Interviewer: The target is UPF0235 protein SAMN05444272_3700: MSGAAKPWRLSGDDILIDVRLTPKAAKDGVDGLEILSDGRPVLKARVRAVPEKGAANKALTQLMAKTLGLPKSAVALDSGSTSRLKTLRIANPDADTQAQLDALCAEPSS

The starting antibody Fv, numbered sequentially along each chain, is: VH: QVQLKESGPGLVAPSQSLSITCTVSGFSLDDYNIHWVRQPPGKGLEWLGIIFVIGLPVYDSALMSRLSISKDNSKSQVFLKMNSLQSTDTAMYYCASYDAESKAGLQYWGQGTLVTVSA VL: DVLMTQTPLSLPVSLGDQASISCRSSQILLFSNSNTRLEWYLQKPGQSPKLLIYKVSNRYSGVPDRFSGSGSGTDFTLKISGVEAEDLGVYYCFQATQIPKTFGGGTQLEIK

Folding the sequences together gives this model.
């Protein structure tokens, strides 16, 4: 039960990030850390895109790439294609990637 | 054409605060991280911190208690604030931009602004 | 924090000489994807620093072929084959592999 709650972890050479997605939102955005009722940490994200035919998934990966300053090809959906709880995979991460994720997790939504 | 320009107070008294504005053009602060670097006269370069595109800063560990970096994307401005100035804070202050996609280092630098901390 | 130690502090040369500048980190500069973000900069008098080399060995656009970077782990080297007058100034290594990012202390390349 111990340790700092964070929604991301190393997986081999990649980073995995757990995200709760809200589609059909008023604006795109990454809103920070949320601890789910079962204790799991996730990043909250919102996209304008509708949750149809992968549009919300594509919007999420593009939003995350933009937020982290990465090429679109560096961020992919790892799991959760039909779920609002998703895991993203980041290829080729570096210390800036980690620092941005840690900063996103340290600041409340504002 | 990419440009960064620092504007600061010049002379500041000890124990006071420093505020420097980095004005950028030729790119959007929605797309680029901005670093702050300083250089005391006759000495080496010192990394101070970064503000990411998401608007969140990370600082050098020794300076983080005195340092604040923020930005206003609509004005194309990045701000550095440092409290409790000492004579050792006398330096040329630079902002520099980093293409996060290519990760090819600090490609664009401002001209720098000299801040002198003197009684 | 990663300490970057450059040697020598001052490097006098004749034009046309080869120059070699060493940069050593206090920790191995390796991230999970085996990328090392070790960069070299030249600062001429009265100017802002200019990027020369990134990711250990890649020359930035417009940087002459006489500049080469190498190294791994904790030991990195910048070499300049056939030093020209425009190469004079202070050279800095910079590690961006870990936060906080850190510069070396600088090496002044100057004429004998």
């Amino acid at each position: 039960m111990s340790g700092a709650a964070k929604p991301w972890r190393l997986s081999g050479d990649d980073i995995l990030i757990d995200v709760r997605l809200t589609p059909k939102a008023a604006k795109d955005g990454v809103d920070g850390l949320e601890i789910l009722s079962d204790g799991r940490p996730v990043l909250k994200a919102r996209v304008r895109a509708v949750p149809e035919k992968g549009a919300a998934n594509k919007a999420l990966t593009q939003l995350m790439a933009k937020t982290l300053g990465l090429p679109k090809s560096a961020v992919a959906l790892d799991s959760g294609s039909t779920s609002r709880l998703k895991t993203l995979r980041i290829a080729n991460p570096d210390a800036d990637t980690q620092a941005q994720l840690d900063a996103l997790c340290a600041e409340p939504s504002s | 054409q990419v440009q960064l320009k620092e504007s600061g107070p010049g002379l500041v008294a000890p124990s006071q605060s420093l505020s420097i504005t980095c004005t950028v053009s030729g790119f959007s602060l929605d797309d680029y991280n901005i670093h702050w670097v300083r250089q005391p006269p006759g000495k080496g370069l010192e990394w101070l911190g970064i503000i990411f595109v998401i608007g969140l800063p990370v600082y050098d560990s020794a300076l983080m208690s005195r340092l604040s970096i923020s930005k206003d994307n609509s004005k194309s401005q990045v701000f550095l604030k440092m409290n409790s100035l000492q004579s050792t804070d006398t330096a040329m202050y630079y902002c520099a931009s980093y293409d996060a996609e290519s990760k090819a280092g600090l490609q664009y630098w401002g001209q720098g602004t000299l801040v002198t901390v003197s009684a | 924090d990663v300490l970057m130690t450059q040697t020598p502090l001052s490097l006098p040369v004749s034009l046309g000489d080869q120059a070699s500048i060493s940069c050593r980190s206090s920790q191995i500069l390796l991230f999970s994807n085996s990328n090392t973000r070790l960069e070299w900069y030249l600062q001429k008098p009265g100017q802002s620093p200019k990027l020369l080399i990134y990711k250990v060995s890649n020359r930035y656009s417009g940087v002459p072929d006489r500049f080469s970077g190498s190294g791994s782990g904790t030991d990195f080297t910048l070499k300049i084959s056939g030093v020209e007058a425009e190469d004079l100034g202070v050279y800095y290594c910079f590690q961006a592999t870990q936060i906080p990012k850190t510069f070396g202390g600088g090496t002044q390349l100057e004429i004998k």

Designer: Every structure here, and every gain, loss or tie, is computed rather than measured.

Interviewer: The first round is heavy-chain Phe52Tyr/light-chain Phe31Tyr. Phe52, in CDR-H2, rests against target Asp96, Ala99 and Gln100, and Phe31, in CDR-L1, against target Pro93, Asp94, Ala95 and Gln98. Is the target held more firmly?

Designer: Yes, the prediction is firmer binding, so this becomes the current lead. Tyr52 keeps its packing and hydrogen-bonds to target Asp96, while Tyr31 hydrogen-bonds to target Gln98. Adding hydroxyls to rings already beside polar groups probably helps, though neither mutation can be credited alone.

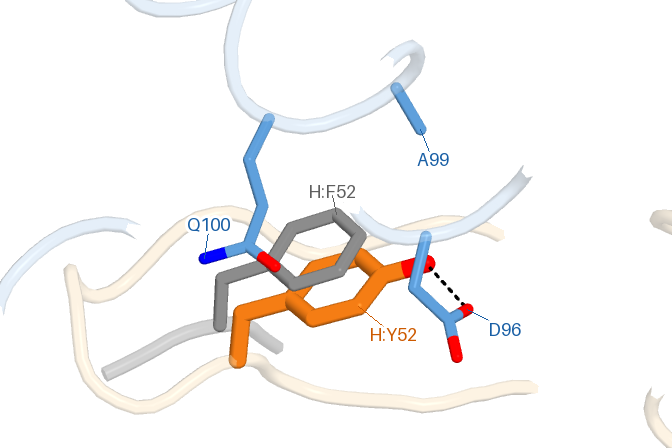
Heavy-chain Phe52Tyr is shown with target Asp96, Ala99 and Gln100, with the old side chain gray, the new one orange and target residues blue. Here and below, any dashes link polar atoms that lie close in one sampled model; the discussion ignores those that don't recur across predictions.

Interviewer: Heavy-chain Asn33, in CDR-H1, has no steady target contact. Does Asn33Trp hold on as well as the current lead?

Designer: Even better, in the model, and it is carried forward. Trp33 packs against target Asp96, so the large ring plausibly spans a gap that asparagine cannot.

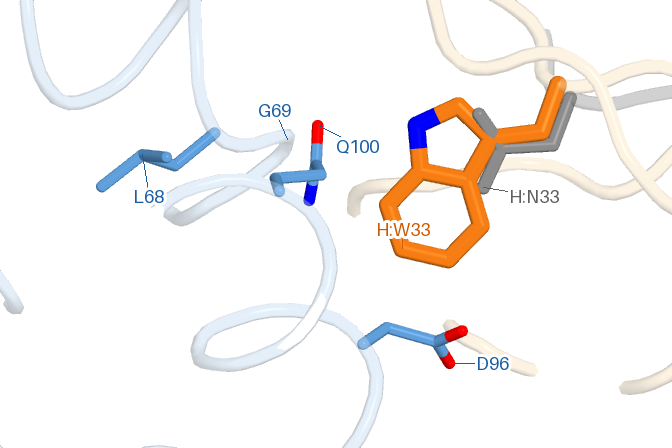
Heavy-chain Asn33Trp is shown with target Leu68, Gly69, Asp96 and Gln100.

Interviewer: Light-chain Asn33 lies against target Asp13. Does Asn33Ser improve binding?

Designer: No, predicted binding stays about the same, and so does the lead. Serine makes no steady contact, suggesting that the asparagine contributes little.

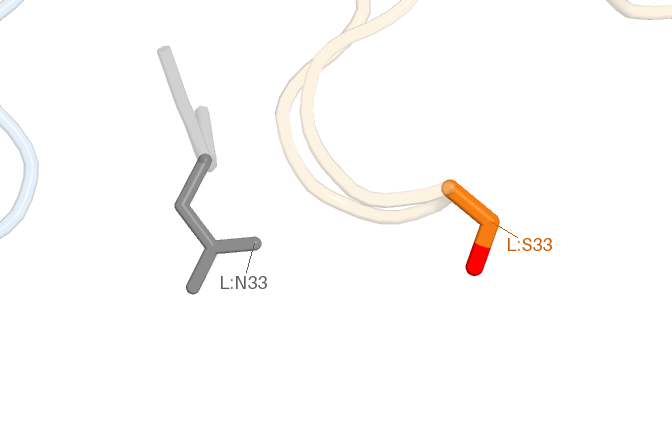
Light-chain Asn33Ser is shown with the old binder laid onto the new pose and no target residue close enough to draw.

Interviewer: Heavy-chain Ile50, in CDR-H2, only grazes target Asp96. Does Ile50Arg give a firmer grip?

Designer: No, a far weaker one is predicted, and we keep isoleucine. There is no reliable pose to inspect. Arginine might seem a natural partner for aspartate, but light-chain Arg37 and Lys101 already pair with target Asp96 in the starting design, so more bulk and positive charge may be hard to accommodate.

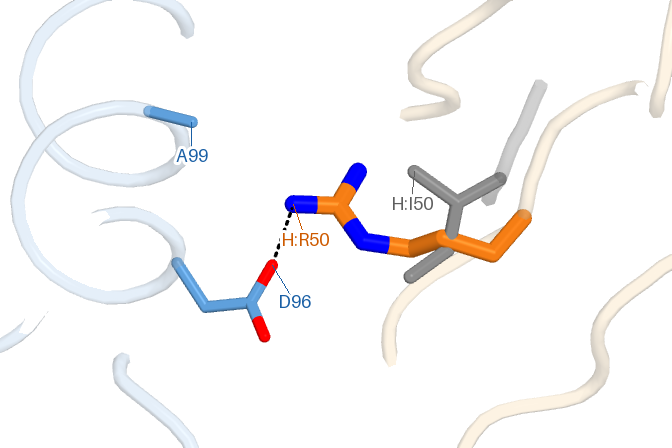
Heavy-chain Ile50Arg is shown with target Asp96 and Ala99.

Interviewer: Next is heavy-chain Tyr52Leu/light-chain Tyr31Gly. These tyrosines pack against the target and hydrogen-bond to its Asp96 and Gln98, respectively. Does the variant hold on as well?

Designer: No, it is predicted to hold far less well, and both tyrosines stay. The model cannot place it confidently. Losing two rings and their hydrogen bonds probably removes too much, but I cannot divide the blame.

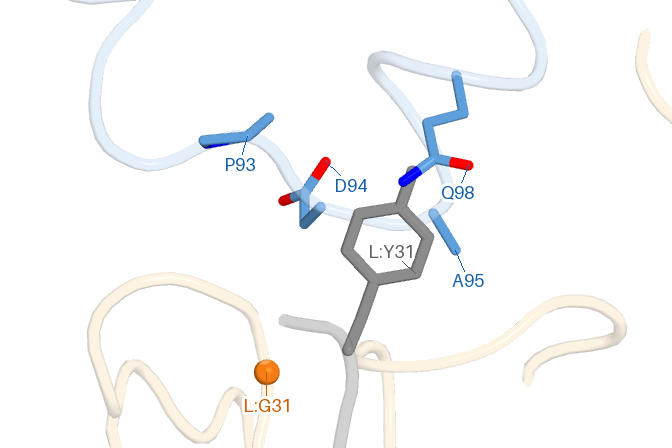
Light-chain Tyr31Gly is shown with target Pro93, Asp94, Ala95 and Gln98.

Interviewer: Consider light-chain Tyr31Ile/Asn33Asp. Tyr31 covers target Pro93 to Ala95 and bonds to target Gln98, while Asn33 touches target Asp13. Does binding improve?

Designer: No, computed binding is about level, so the lead stands. Ile31 has no steady contact, Asp33 just brushes target Asn92, and heavy-chain Lys103 loses its salt bridge to target Asp94. The contacts do not explain the tie, which cautions against calling Tyr31 indispensable.

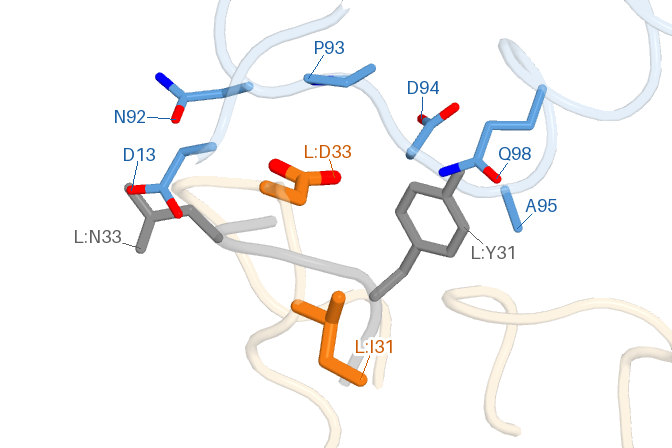
Light-chain Tyr31Ile/Asn33Asp is shown with target Asp13, Asn92, Pro93, Asp94, Ala95 and Gln98.

Interviewer: Light-chain Ser32, in CDR-L1, scarcely reaches target Asp13. Is the target bound more firmly with Ser32Leu?

Designer: Yes, according to the prediction, and this becomes the current lead. Leu32 lightly touches target Leu10, Asp13 and Pro93, and light-chain Ser34 now packs against target Asp94. The contacts are modest, but leucine may suit the nonpolar leucine and proline and help seat the loop.

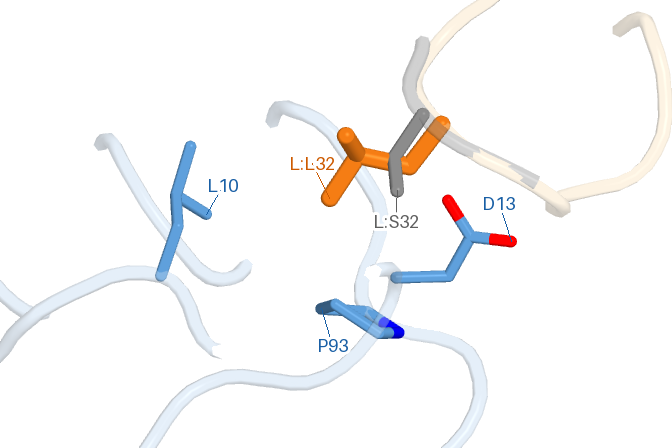
Light-chain Ser32Leu is shown with target Leu10, Asp13 and Pro93.

Interviewer: Heavy-chain Ile50 grazes target Asp96, and Ala100, in CDR-H3, grazes target Gly69. Does Ile50Tyr/Ala100Glu hold on as well?

Designer: No, it is modelled to hold less well, so neither is kept. Tyr50 packs against and hydrogen-bonds to target Asp96, and Glu100 meets target Gly69. However, heavy-chain Tyr52 loses its hold on target Asp96 and gains contact with target Leu68, while heavy-chain Asp31 loses its salt bridge to target Lys66. The new contacts seem to displace useful ones, though either mutation could be responsible.

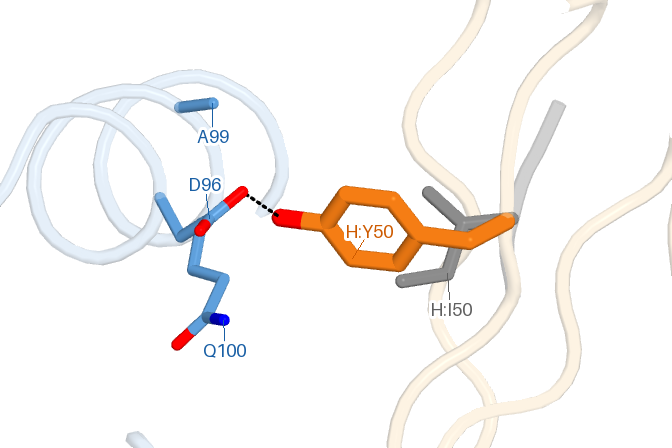
Heavy-chain Ile50Tyr is shown with target Asp96, Ala99 and Gln100.

Interviewer: Light-chain Ser34 rests on target Asp94, and light-chain Gln98, in CDR-L3, skims target Ala95. Does Ser34Ala/Gln98Leu bind better?

Designer: No, expected binding is much the same, and the lead is unchanged. Ala34 loses steady contact, Leu98 still only skims target Ala95, and light-chain Leu32 settles against target Leu10. These small shifts may cancel.

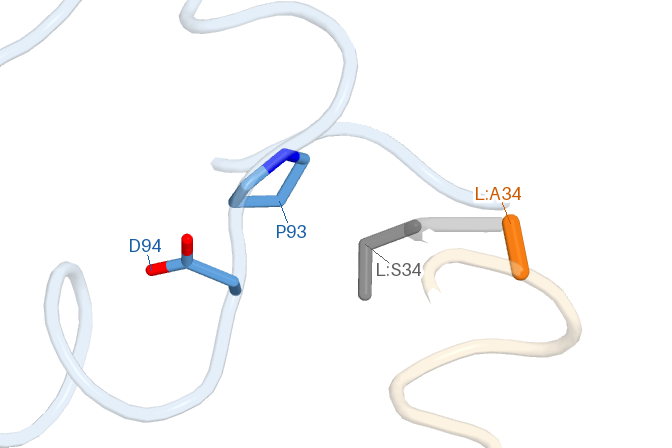
Light-chain Ser34Ala is shown with target Pro93 and Asp94.

Interviewer: With Leu32 now beside it, light-chain Asn33 still touches target Asp13. Does Asn33Ser give a firmer hold here?

Designer: No, it is predicted to be about as firm, and asparagine stays. This time serine touches target Asp13 too, so either small polar residue appears adequate.

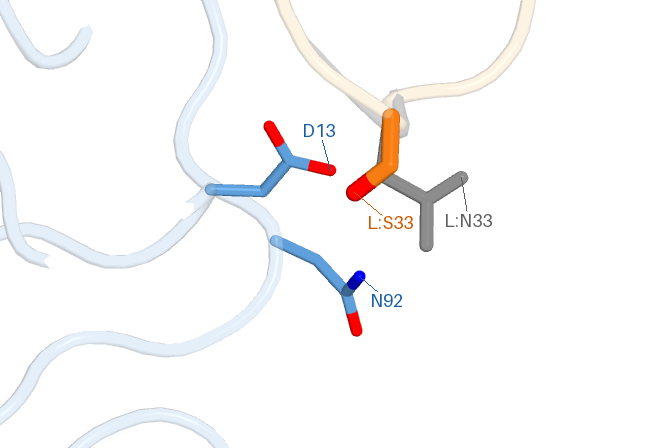
Light-chain Asn33Ser is shown with target Asp13 and Asn92.

Interviewer: Heavy-chain Val53, in CDR-H2, brushes target Lys66 and Thr67, and Glu101, in CDR-H3, brushes target Gly69. Does Val53Leu/Glu101Leu hold on as well?

Designer: Even better, by the prediction, making it the current lead. Leu101 packs against target Leu70 and Pro71, while Leu53 only grazes target Lys66 and Gly69. Heavy-chain Ile54 loses contact with target Gln100 and Leu104. Replacing a charge with a hydrophobic side chain at that nonpolar loop is the likeliest benefit, but it is not tested alone.

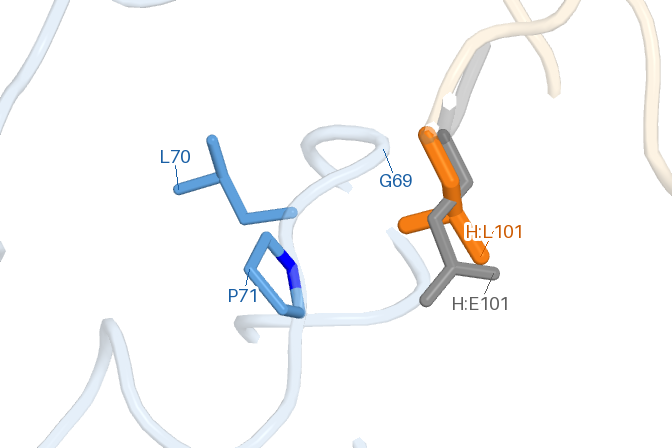
Heavy-chain Glu101Leu is shown with target Gly69, Leu70 and Pro71.

Interviewer: Light-chain Ser34 still sits against target Asp94. Does Ser34Ala by itself improve binding?

Designer: No, modelled binding is about equal, so serine remains. Alanine keeps the contact, suggesting that the hydroxyl is dispensable. Heavy-chain Ile54 regains target Leu104, while light-chain Leu32 loses its packing and Asn33 its hydrogen bond with target Asp13.

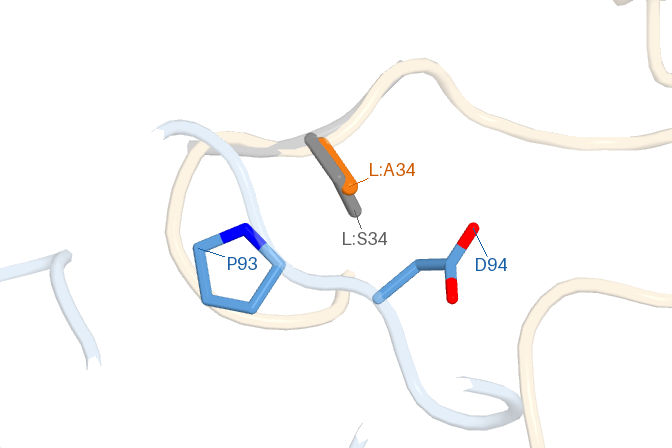
Light-chain Ser34Ala is shown with target Pro93 and Asp94.

Interviewer: Heavy-chain Tyr32, in CDR-H1, makes no steady target contact. Is the grip firmer with Tyr32Asn?

Designer: No, the computed grip is similar, and the lead stands. Asparagine makes no steady contact either. Heavy-chain Tyr52 gains packing on target Ala99, and heavy-chain Asp30 loses a backbone hydrogen bond with target Lys66, perhaps an even trade.

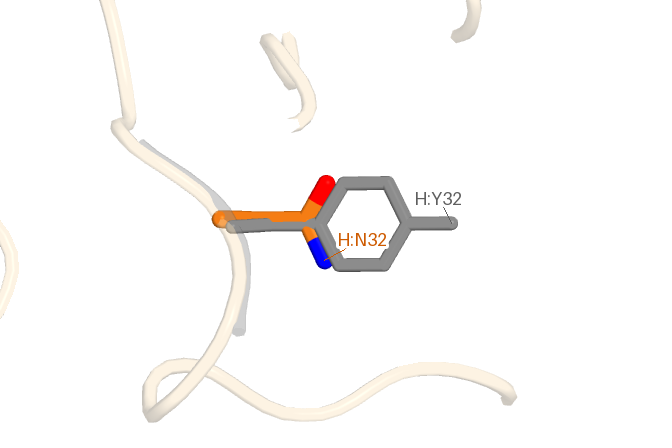
Heavy-chain Tyr32Asn is shown with no target residue close enough to draw.

Interviewer: In the current lead, light-chain Asn33 both touches and hydrogen-bonds to target Asp13. Does Asn33Ser still hold on as well?

Designer: Yes, about as well in the prediction, so the lead is retained. Serine keeps the packing without the bond, and heavy-chain Ile54 picks up target Leu104. That bond appears to matter little.

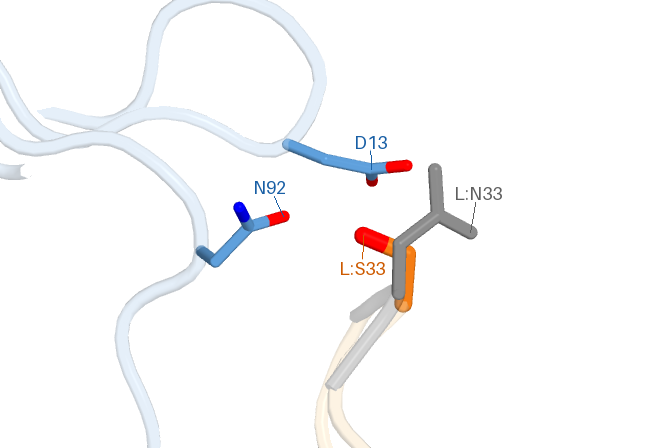
Light-chain Asn33Ser is shown with target Asp13 and Asn92.

Interviewer: Light-chain Ala96, in CDR-L3, is only just in contact with target Asp96. Does Ala96Val bind better?

Designer: No, predicted binding is essentially unchanged, and alanine stays. Valine's contact is just as marginal, and light-chain Ser34 loses touch with target Asp94. The extra bulk seems to find nothing useful.

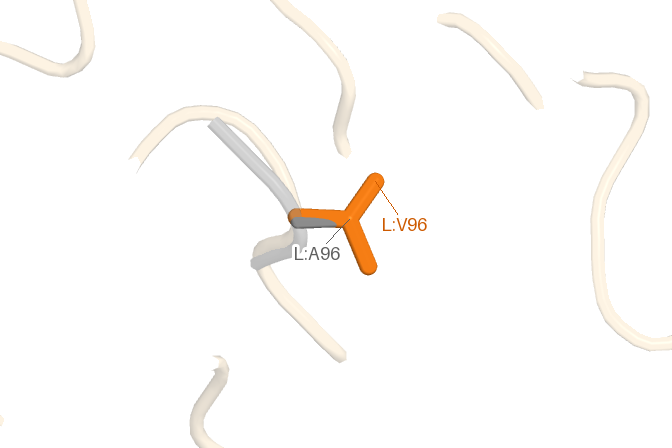
Light-chain Ala96Val is shown with no target residue close enough to draw.

Interviewer: Which design comes out best overall?

Designer: The one with heavy-chain Asn33Trp/Phe52Tyr/Val53Leu/Glu101Leu and light-chain Phe31Tyr/Ser32Leu. It is predicted to bind far better than the start, with a confidently modelled interface: VH: QVQLKESGPGLVAPSQSLSITCTVSGFSLDDYWIHWVRQPPGKGLEWLGIIYLIGLPVYDSALMSRLSISKDNSKSQVFLKMNSLQSTDTAMYYCASYDALSKAGLQYWGQGTLVTVSA VL: DVLMTQTPLSLPVSLGDQASISCRSSQILLYLNSNTRLEWYLQKPGQSPKLLIYKVSNRYSGVPDRFSGSGSGTDFTLKISGVEAEDLGVYYCFQATQIPKTFGGGTQLEIK

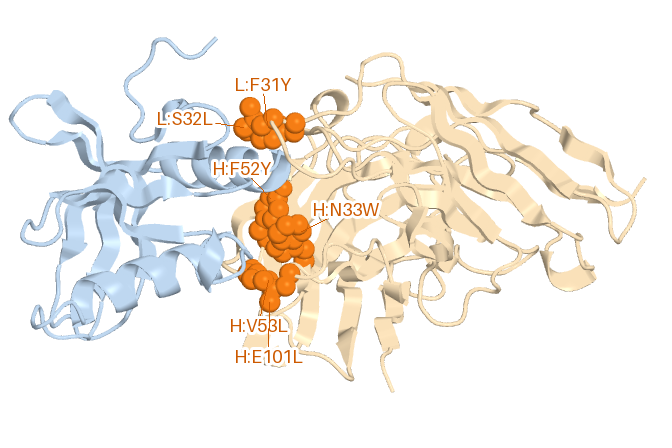
The whole final complex is shown with the target pale blue, the binder pale orange and side chains that differ from the start as orange spheres.

Interviewer: What does this target want from a binder?

Designer: The predictions favor surrounding target Asp96 with aromatic rings and positive charges: heavy-chain Trp33 and Tyr52, and light-chain Lys101 and Arg37, which also pairs with target Asp94. Light-chain Tyr31 covers target Pro93 to Ala95 and bonds to target Gln98, though isoleucine is tolerated alongside light-chain Asp33. Acidic heavy-chain Asp31 complements target Lys66.

Around that center they favor hydrophobic side chains: heavy-chain Leu101 against target Leu70 and Pro71, heavy-chain Ile54 and Leu56 against target Thr67, Ala103 and Leu104, and light-chain Leu32 near target Asp13. Heavy-chain position 32 and light-chain positions 33, 34, 96 and 98 tolerate the mutations tried.

They argue against arginine at heavy-chain position 50, against tyrosine there combined with Glu100, and against stripping the rings from heavy-chain Tyr52 and light-chain Tyr31 together.